Substitutions in an antibody Fv directed at a DUF433 domain-containing protein

The target was a DUF433 domain-containing protein from Cyanophyceae. Its site consisted mainly of loops bearing both hydrophobic and charged side chains, bordered by helix.

Target sequence: MAWSLPQLRDSVLGDRPVITGTRVSVQRVAAWYKMGLNAEAIVERMGNLNLAQVYAALTYYHANRAEIEGYLSN

Starting Fv: VH: DVQLVESGGGLVQPGGSRKLSCAASGFPFKYRGMHWVRQAPEKGLEWVAYINKNGSKIYYADTVKGRFTISRDNPKNTLFLQMTSLRSEDTAMYYCARNEHFLEAETYVMDVWGAGTTVTVSS VL: DIQLTQSPASLAVSLGQRVTISCRASESVDDGGVKDLQWYQQKPGQPPKLLIYAGSNLASGVPARFSGSGSGTDFSLNIHPVEEDDIAMYFCQQLSSKGATFGGGTKLEIK

Predicted complex (target, then binder):
């Protein structure tokens, strides 16, 4: 059996990572996280994400902080 | 202070070539995607091309594919449009426009436009 | 390419009236819950200015008398009440993974 994990994709203009099956960017999840929300609070706030998707986005953010911080300051 | 200034327009014969420039100032150009949009005299807007911040994603309108090349020189804050095999229907005002991402809506817009440069293709 | 058809091509109305401009897409512009449909205003001799993004969101500094609605393939721009400053061309615009397209434009005049 292949493992099933949430995937990321390029945004429509190829400029930032987005949670596959949604339009929600890793940047948007990271912004809530940096405001002090934990993953559960982000799920409650966003309404259209599950916990696995939020953790996938945060995992990408922590592995690629310079990239995502660049989007946030831009 | 944010400004886009197009240049390089003018009269050109059918089948000819022309390279347009767009000089950007007042913002960190290297972090922003860019568009070219044209408007024929007394006509509507036609999107021409897009290039993302590092050039890894480039899109063209079908009407210009294979003839036009969008590029950028980030150290010089300059966007380019190389046009070849020009036709009379390419006659237009050419605008460069800055791409903007609205995080809360996760959508893209063209938020800052230059004043345009005119290309006239005529024998 | 997604084709955008605007109607009417032109119209003239009296000050204070309501204007509705239609934009129909050849296929849905809804993607992941986002309506990738924008409206721009272009006054004579000027570049376009953003009015509405993502179907119904007002851009910063745009008066509340402008509004956008619609979903899927059918979208509308509403202006009420129309003021003299609104004399312009209006364009809808979609964005997809293959780039952007504009509608043919609608010319608004005051009679």
């Amino acid at each position: 059996m292949a493992w099933s994990l949430p995937q990321l994709r390029d945004s429509v203009l190829g400029d930032r990572p987005v949670i596959t099956g949604t339009r929600v960017s890793v940047q948007r999840v990271a912004a809530w996280y940096k405001m002090g929300l934990n993953a559960e609070a982000i799920v409650e706030r966003m309404g259209n994400l599950n916990l696995a998707q939020v953790y996938a986005a945060l995992t990408y953010y922590h592995a690629n902080r310079a990239e995502i911080e660049g989007y946030l300051s831009n | 202070d944010v400004q886009l200034v197009e240049s390089g327009g003018g009269l050109v014969q059918p089948g000819g070539s022309r390279k347009l420039s767009c000089a950007a100032s007042g913002f960190p150009f290297k972090y922003r995607g860019m568009h070219w949009v044209r408007q024929a005299p007394e006509k509507g807007l036609e999107w021409v091309a897009y290039i993302n911040k590092n050039g890894s994603k480039i899109y063209y309108a079908d009407t210009v594919k294979g003839r036009f090349t969008i590029s950028r020189d980030n150290p010089k804050n300059t966007l380019f449009l190389q046009m070849t095999s020009l036709r009379s229907e390419d006659t237009a005002m050419y605008y460069c426009a800055r791409n903007e991402h609205f995080l809360e809506a996760e959508t893209y817009v063209m938020d800052v436009w230059g004043a345009g440069t005119t290309v006239t293709v005529s024998s | 390419d997604i084709q955008l058809t605007q109607s009417p091509a032109s119209l003239a109305v009296s000050l204070g009236q309501r204007v509705t401009i239609s934009c129909r897409a050849s296929e849905s512009v809804d993607d992941g819950g986002v309506k990738d449909l924008q409206w721009y205003q272009q006054k004579p001799g000027q570049p376009p200015k953003l009015l509405i993004y993502a179907g119904s969101n007002l851009a910063s500094g745009v008066p509340a008398r402008f509004s956008g609605s619609g979903s899927g393939t059918d979208f509308s721009l509403n202006i009420h009440p129309v003021e003299e400053d609104d004399i312009a061309m209006y364009f809808c615009q979609q964005l997809s993974s293959k780039g952007a397209t504009f509608g043919g434009g609608t010319k608004l005049e005051i009679k």

Binder residues are marked HC (heavy chain) or LC (light chain), and unmarked residues belong to the target. Numbering is sequential along each chain, not by an antibody scheme. All structures and changes in binding were computed, not measured.

Initially, HC Tyr50, HC Tyr59, HC Tyr108 and LC Leu95 surrounded Leu13. CDR-H3 also reached Gln27 and Arg28, while LC Asp31 and LC Asp36 formed salt bridges with Arg23.

1. With HC Y50I/Y59F/L103S, the target was predicted to be held far more weakly. The two CDR-H2 tyrosines had rested against Leu13, and HC Leu103 in CDR-H3 against Gln27 and Arg28. The variant could not be placed reliably on the target, so its contacts offered no explanation.

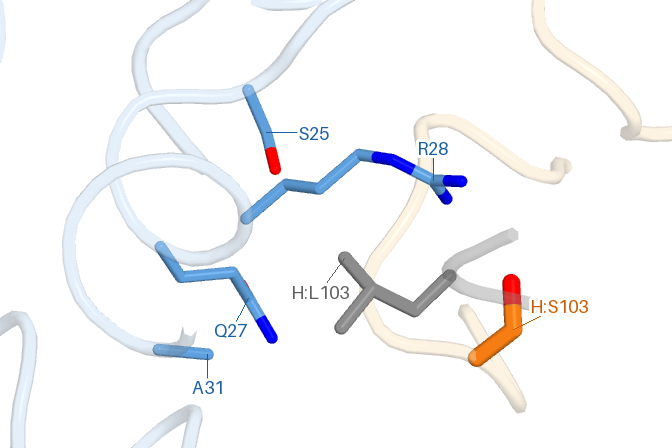
HC L103S near Gln27 and Arg28, with the old side chain gray, the new one orange and target residues blue. Throughout, dashed lines are the polar contacts of just the one model drawn; the discussion ignores those that don't recur across predictions.

2. Versus the starting design, HC Y108Q was predicted to be the stronger binder and was kept. This CDR-H3 tyrosine had hydrogen-bonded to Ser11 and Asp15 and covered Val12 and Leu13; glutamine bonded to the Val12 backbone and stayed against Asp15. HC Tyr31 moved from Asn74 to Glu67, Gly70 and Tyr71, while bonds from HC Lys57 to Asp10 and HC His101 to Arg16 disappeared. The smaller side chain may have let the Fv settle differently.

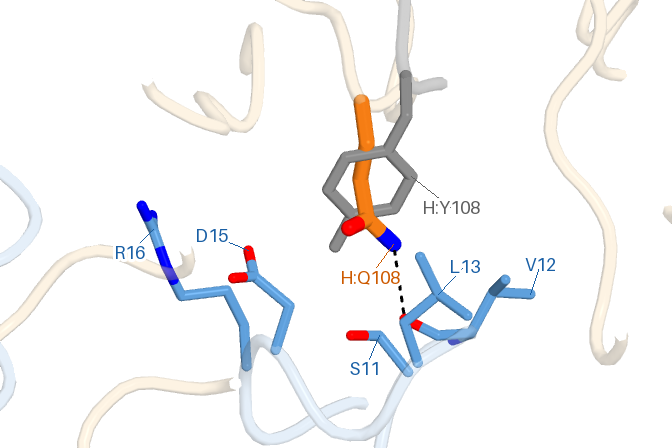
HC Y108Q beside Ser11, Val12, Leu13 and Asp15.

3. Computed affinity after HC G26R/L103S was essentially unchanged, and the pair was not retained. Serine exchanged the leucine's Gln27 packing and backbone bond to Arg28 for a hydrogen bond to Gln27, possibly an even trade. HC position 26 in CDR-H1 only grazed Asn74 with either residue.

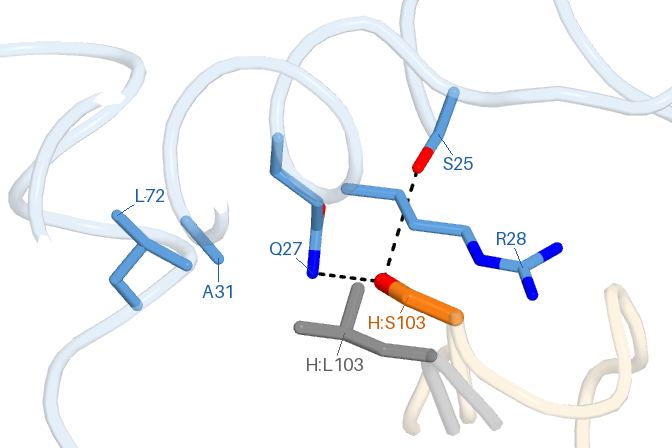
HC L103S beside Ser25, Gln27 and Arg28.

4. The modelled interaction with the HC Q108L variant suffered greatly, and glutamine stayed. No dependable binding geometry emerged. A leucine side chain cannot hydrogen-bond to the Val12 backbone, which may have mattered in this version of CDR-H3.

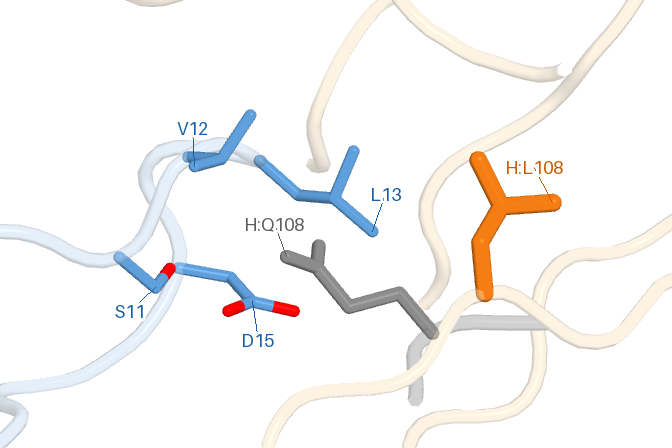
HC Q108L near Val12, Leu13 and Asp15.

5. For HC R32N/Y50R/E100Y, predicted association was disfavored relative to the best design so far, which stood. In CDR-H1, HC Arg32 had bonded to the backbone of Gly70, Tyr71 and Ser73, whereas asparagine reached only Asn74. HC Arg50 still touched Leu13 but lacked the tyrosine's hydrogen bonds to Leu13 and Asp15. In CDR-H3, HC Tyr100 gave up a salt bridge with Arg16. Any of these losses could have contributed.

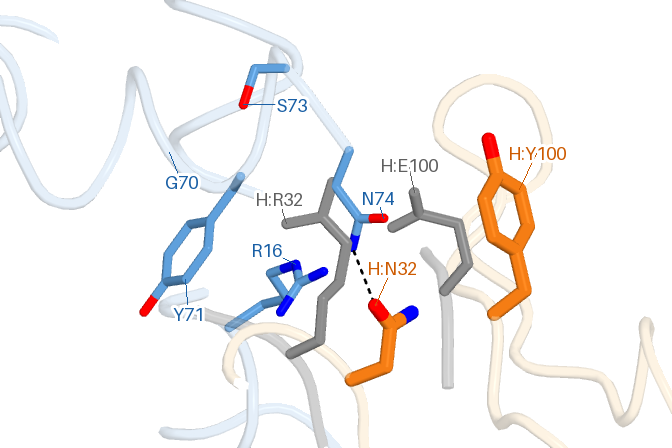
HC R32N/E100Y with Arg16, Gly70, Tyr71, Ser73 and Asn74.

6. Here HC H101L kept predicted binding steady and was not adopted. Like histidine, the CDR-H3 leucine lay against Arg16, and it also reached Gln27. Asp15 gained a backbone hydrogen bond from HC Gly33 but lost contact with HC Gln108, changes that perhaps balanced out.

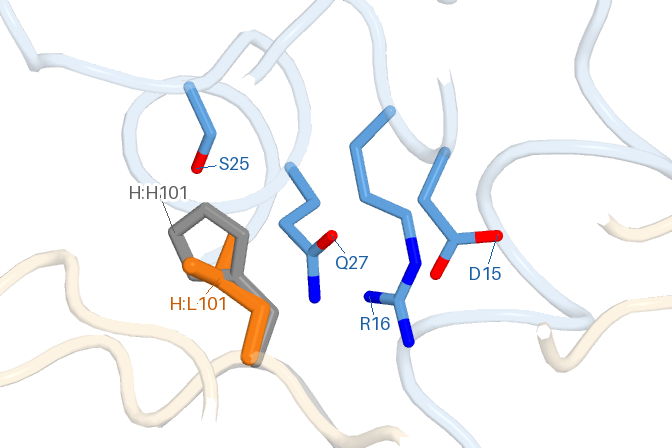
HC H101L beside Arg16 and Gln27.

7. With HC K57R/LC D36F, a much weaker hold on the target was expected, and both were discarded. In CDR-H2, arginine turned a marginal contact with Asp10 into a salt bridge, but LC Phe36 in CDR-L1 lost the aspartate's bridge to Arg23. HC Arg32 also released Gly70 and Tyr71. These losses plausibly outweighed the new charge pairing.

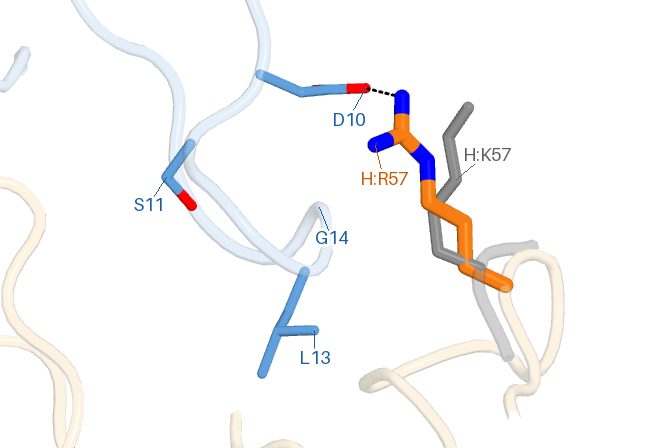
HC K57R near Asp10, Leu13 and Gly14.

8. Against the best design so far, LC G32D/A59H was modelled as a roughly equal binder and was set aside. In CDR-L1, aspartate leaned on Arg23, which glycine had scarcely reached, but formed no salt bridge. LC position 59 in CDR-L2 made no lasting contact before or after.

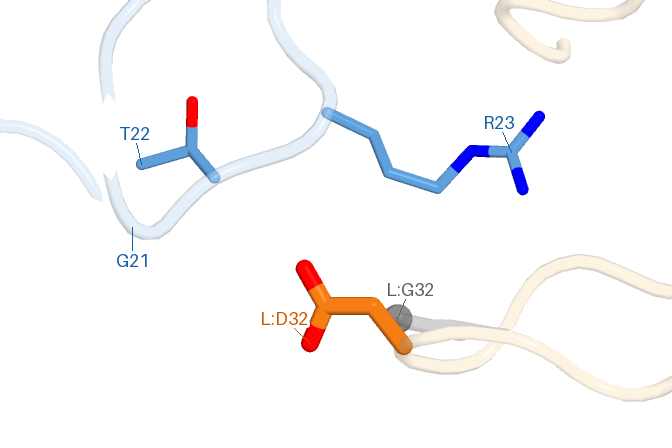
LC G32D beside Gly21, Thr22 and Arg23.

9. Predicted affinity after HC K53G/LC G32L improved, and both were carried forward. LC Leu32 spread across Gly21, Thr22 and Arg23, probably burying loop surface that glycine had left open. Removing the HC Lys53 side chain from CDR-H2 ended its contacts with Tyr71. HC Lys57 regained its Asp10 salt bridge, while HC Glu100 lost its bridge to Arg16. Neither substitution was tested alone.

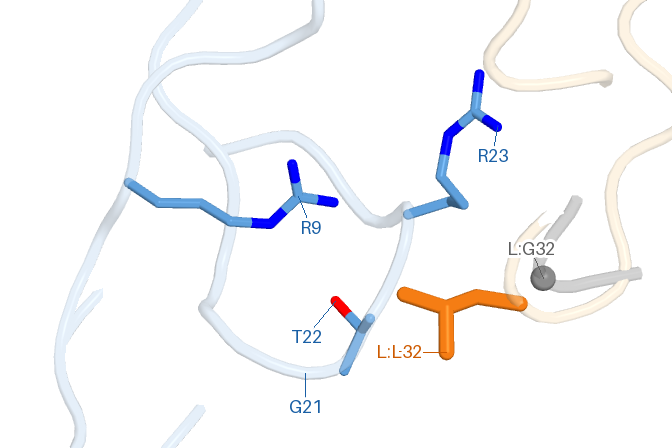
LC G32L with Gly21, Thr22 and Arg23.

10. The computed interaction with the HC L103D/Q108L variant deteriorated sharply, so it was dropped. Aspartate hydrogen-bonded to Gln27 but lost the packing against Gln27 and Arg28. HC Leu108 touched Val12, Leu13 and Asp15 without bonding to the Val12 backbone. HC Glu106 also lost its salt bridge with Arg28, suggesting a wider loosening of CDR-H3.

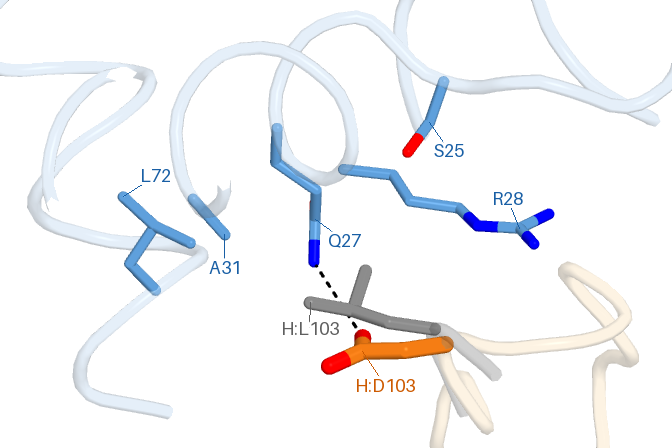
HC L103D near Ser25, Gln27 and Arg28.

11. For HC Y50F/HC R98W/LC L32P, modelled association was strongly disfavored, and none was kept. Phenylalanine preserved the Leu13 contact but lacked the hydroxyl that had bonded to Asp15. Proline abandoned the surface from Gly21 to Arg23. At the base of CDR-H3, arginine had brushed Asn74, and tryptophan found no stable contact. The individual effects could not be separated.

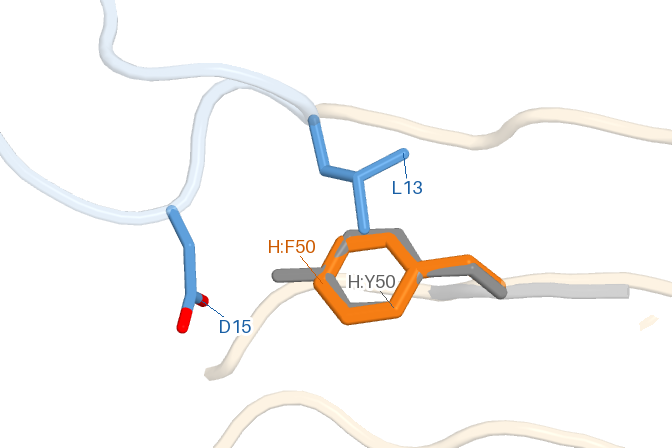
HC Y50F beside Leu13 and Asp15.

12. Here HC E104N/LC L32Q left expected binding about level and was not taken up. HC position 104 in CDR-H3 remained at the fringe of Arg28. LC Gln32 lost Gly21 but still covered Thr22 and Arg23, suggesting that a polar side chain could also fill this space.

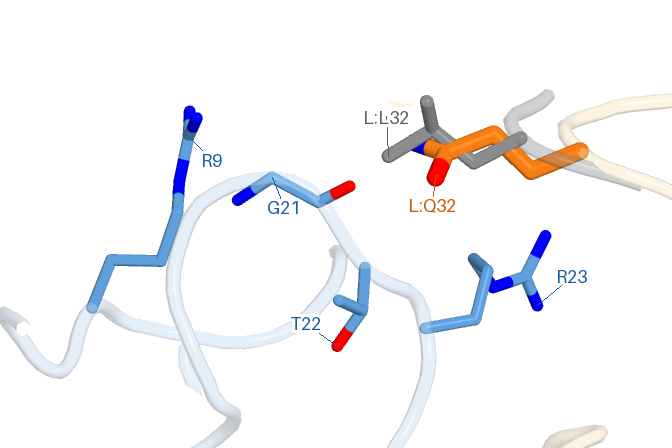
LC L32Q near Gly21, Thr22 and Arg23.

13. With HC H101L/L103D/Q108L, the target was predicted to be held more tightly, and all three were adopted. HC Leu101 added Gln27 to the existing Arg16 contact. HC Asp103 hydrogen-bonded to Ser25 and Gln27 while keeping the packing against Gln27 and Arg28. HC Leu108 touched only Asp15, and the HC Glu100 bridge to Arg16 returned. Only HC H101L, neutral in trial 6, distinguished this variant from trial 10, so its benefit depended on context; it may have helped seat the aspartate.

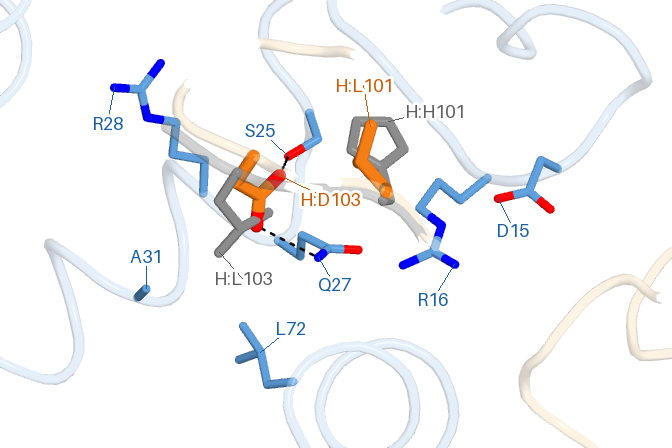
HC H101L/L103D with Arg16, Ser25, Gln27 and Arg28.

14. Compared with the best design so far, HC D103T was computed to bind about equally well, and aspartate remained. Threonine lay against Gln27 without the hydrogen bonds or the Arg28 contact, implying that negative charge was dispensable here.

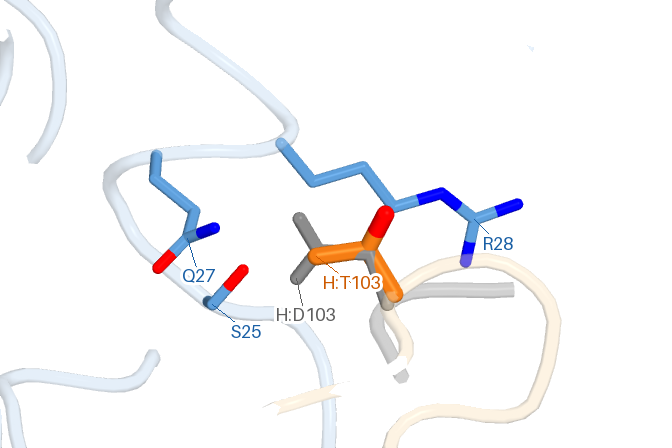
HC D103T beside Ser25, Gln27 and Arg28.

15. Predicted affinity after HC R32E was greatly reduced, and arginine was retained. Glutamate replaced a like-charge encounter with Arg16 by a salt bridge and bonded to Asn74. However, it lost the Tyr71 packing and the bonds to the Gly70, Tyr71 and Ser73 backbone, which apparently mattered more than charge matching.

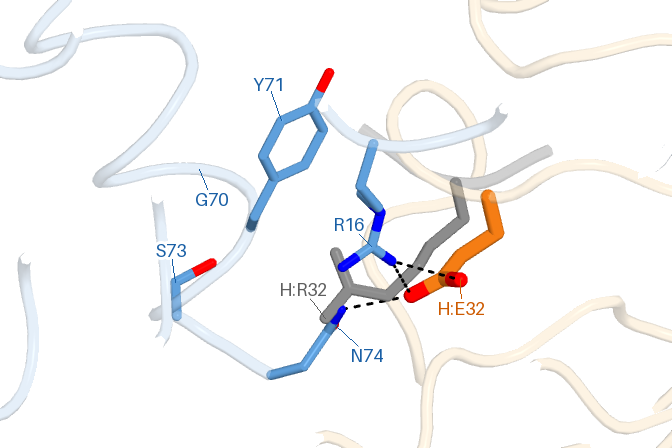
HC R32E with Arg16, Gly70, Tyr71, Ser73 and Asn74.

16. The modelled interaction with the HC E100D/LC G99V variant suffered severely, and the pair was rejected. Aspartate, one methylene shorter than glutamate, lost the Arg16 salt bridge, probably for lack of reach. In CDR-L3, glycine had skimmed Leu13; valine made no persistent contact, and LC Leu95 left Val12. Either substitution could have been responsible.

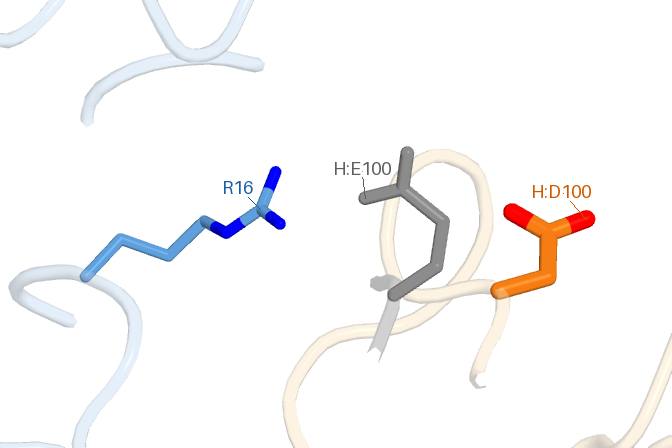
HC E100D near Arg16.

The best design overall came from trial 13. It carried HC K53G/H101L/L103D/Y108L and LC G32L, had a confidently modelled interface, and was predicted to bind far better than the starting Fv.

Final Fv: VH: DVQLVESGGGLVQPGGSRKLSCAASGFPFKYRGMHWVRQAPEKGLEWVAYINGNGSKIYYADTVKGRFTISRDNPKNTLFLQMTSLRSEDTAMYYCARNELFDEAETLVMDVWGAGTTVTVSS VL: DIQLTQSPASLAVSLGQRVTISCRASESVDDLGVKDLQWYQQKPGQPPKLLIYAGSNLASGVPARFSGSGSGTDFSLNIHPVEEDDIAMYFCQQLSSKGATFGGGTKLEIK

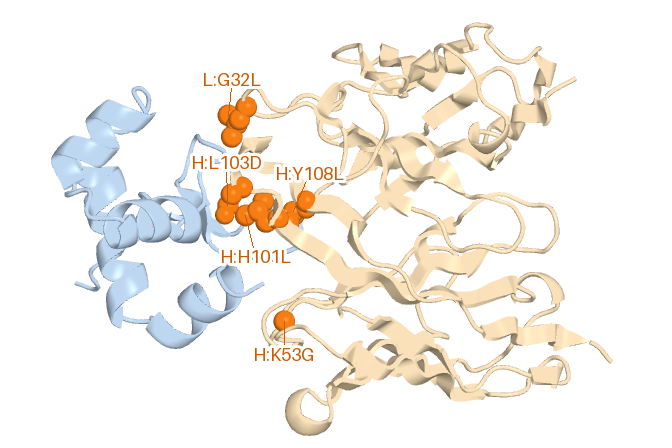
The final complex, with the target pale blue, the binder pale orange and side chains that differ from the start as orange spheres.

The predictions favored acidic partners for the target's arginines: LC Asp31 and LC Asp36 for Arg23, HC Glu100 for Arg16 and HC Glu106 for Arg28. They also favored aromatic or aliphatic cover for Leu13 (HC Tyr50, HC Tyr59 and LC Leu95), a hydroxyl at HC 50 for Asp15, and leucine or glutamine at LC 32 against Thr22 and Arg23. Much of this rested on modelled contacts or combined substitutions. Around Gly70 and Tyr71, HC Tyr31 supplied packing and HC Arg32 donated hydrogen bonds to the backbone, with a single substitution directly supporting the arginine.

In CDR-H3, HC 103 accepted varied side chains. Glutamine was preferred to tyrosine at HC 108, where leucine succeeded only alongside HC Leu101 and aspartate or threonine at HC 103. The predictions argued against reversing the charge at HC 32, and against combinations that shortened HC Glu100, replaced HC Tyr50 or removed the acid at LC 36.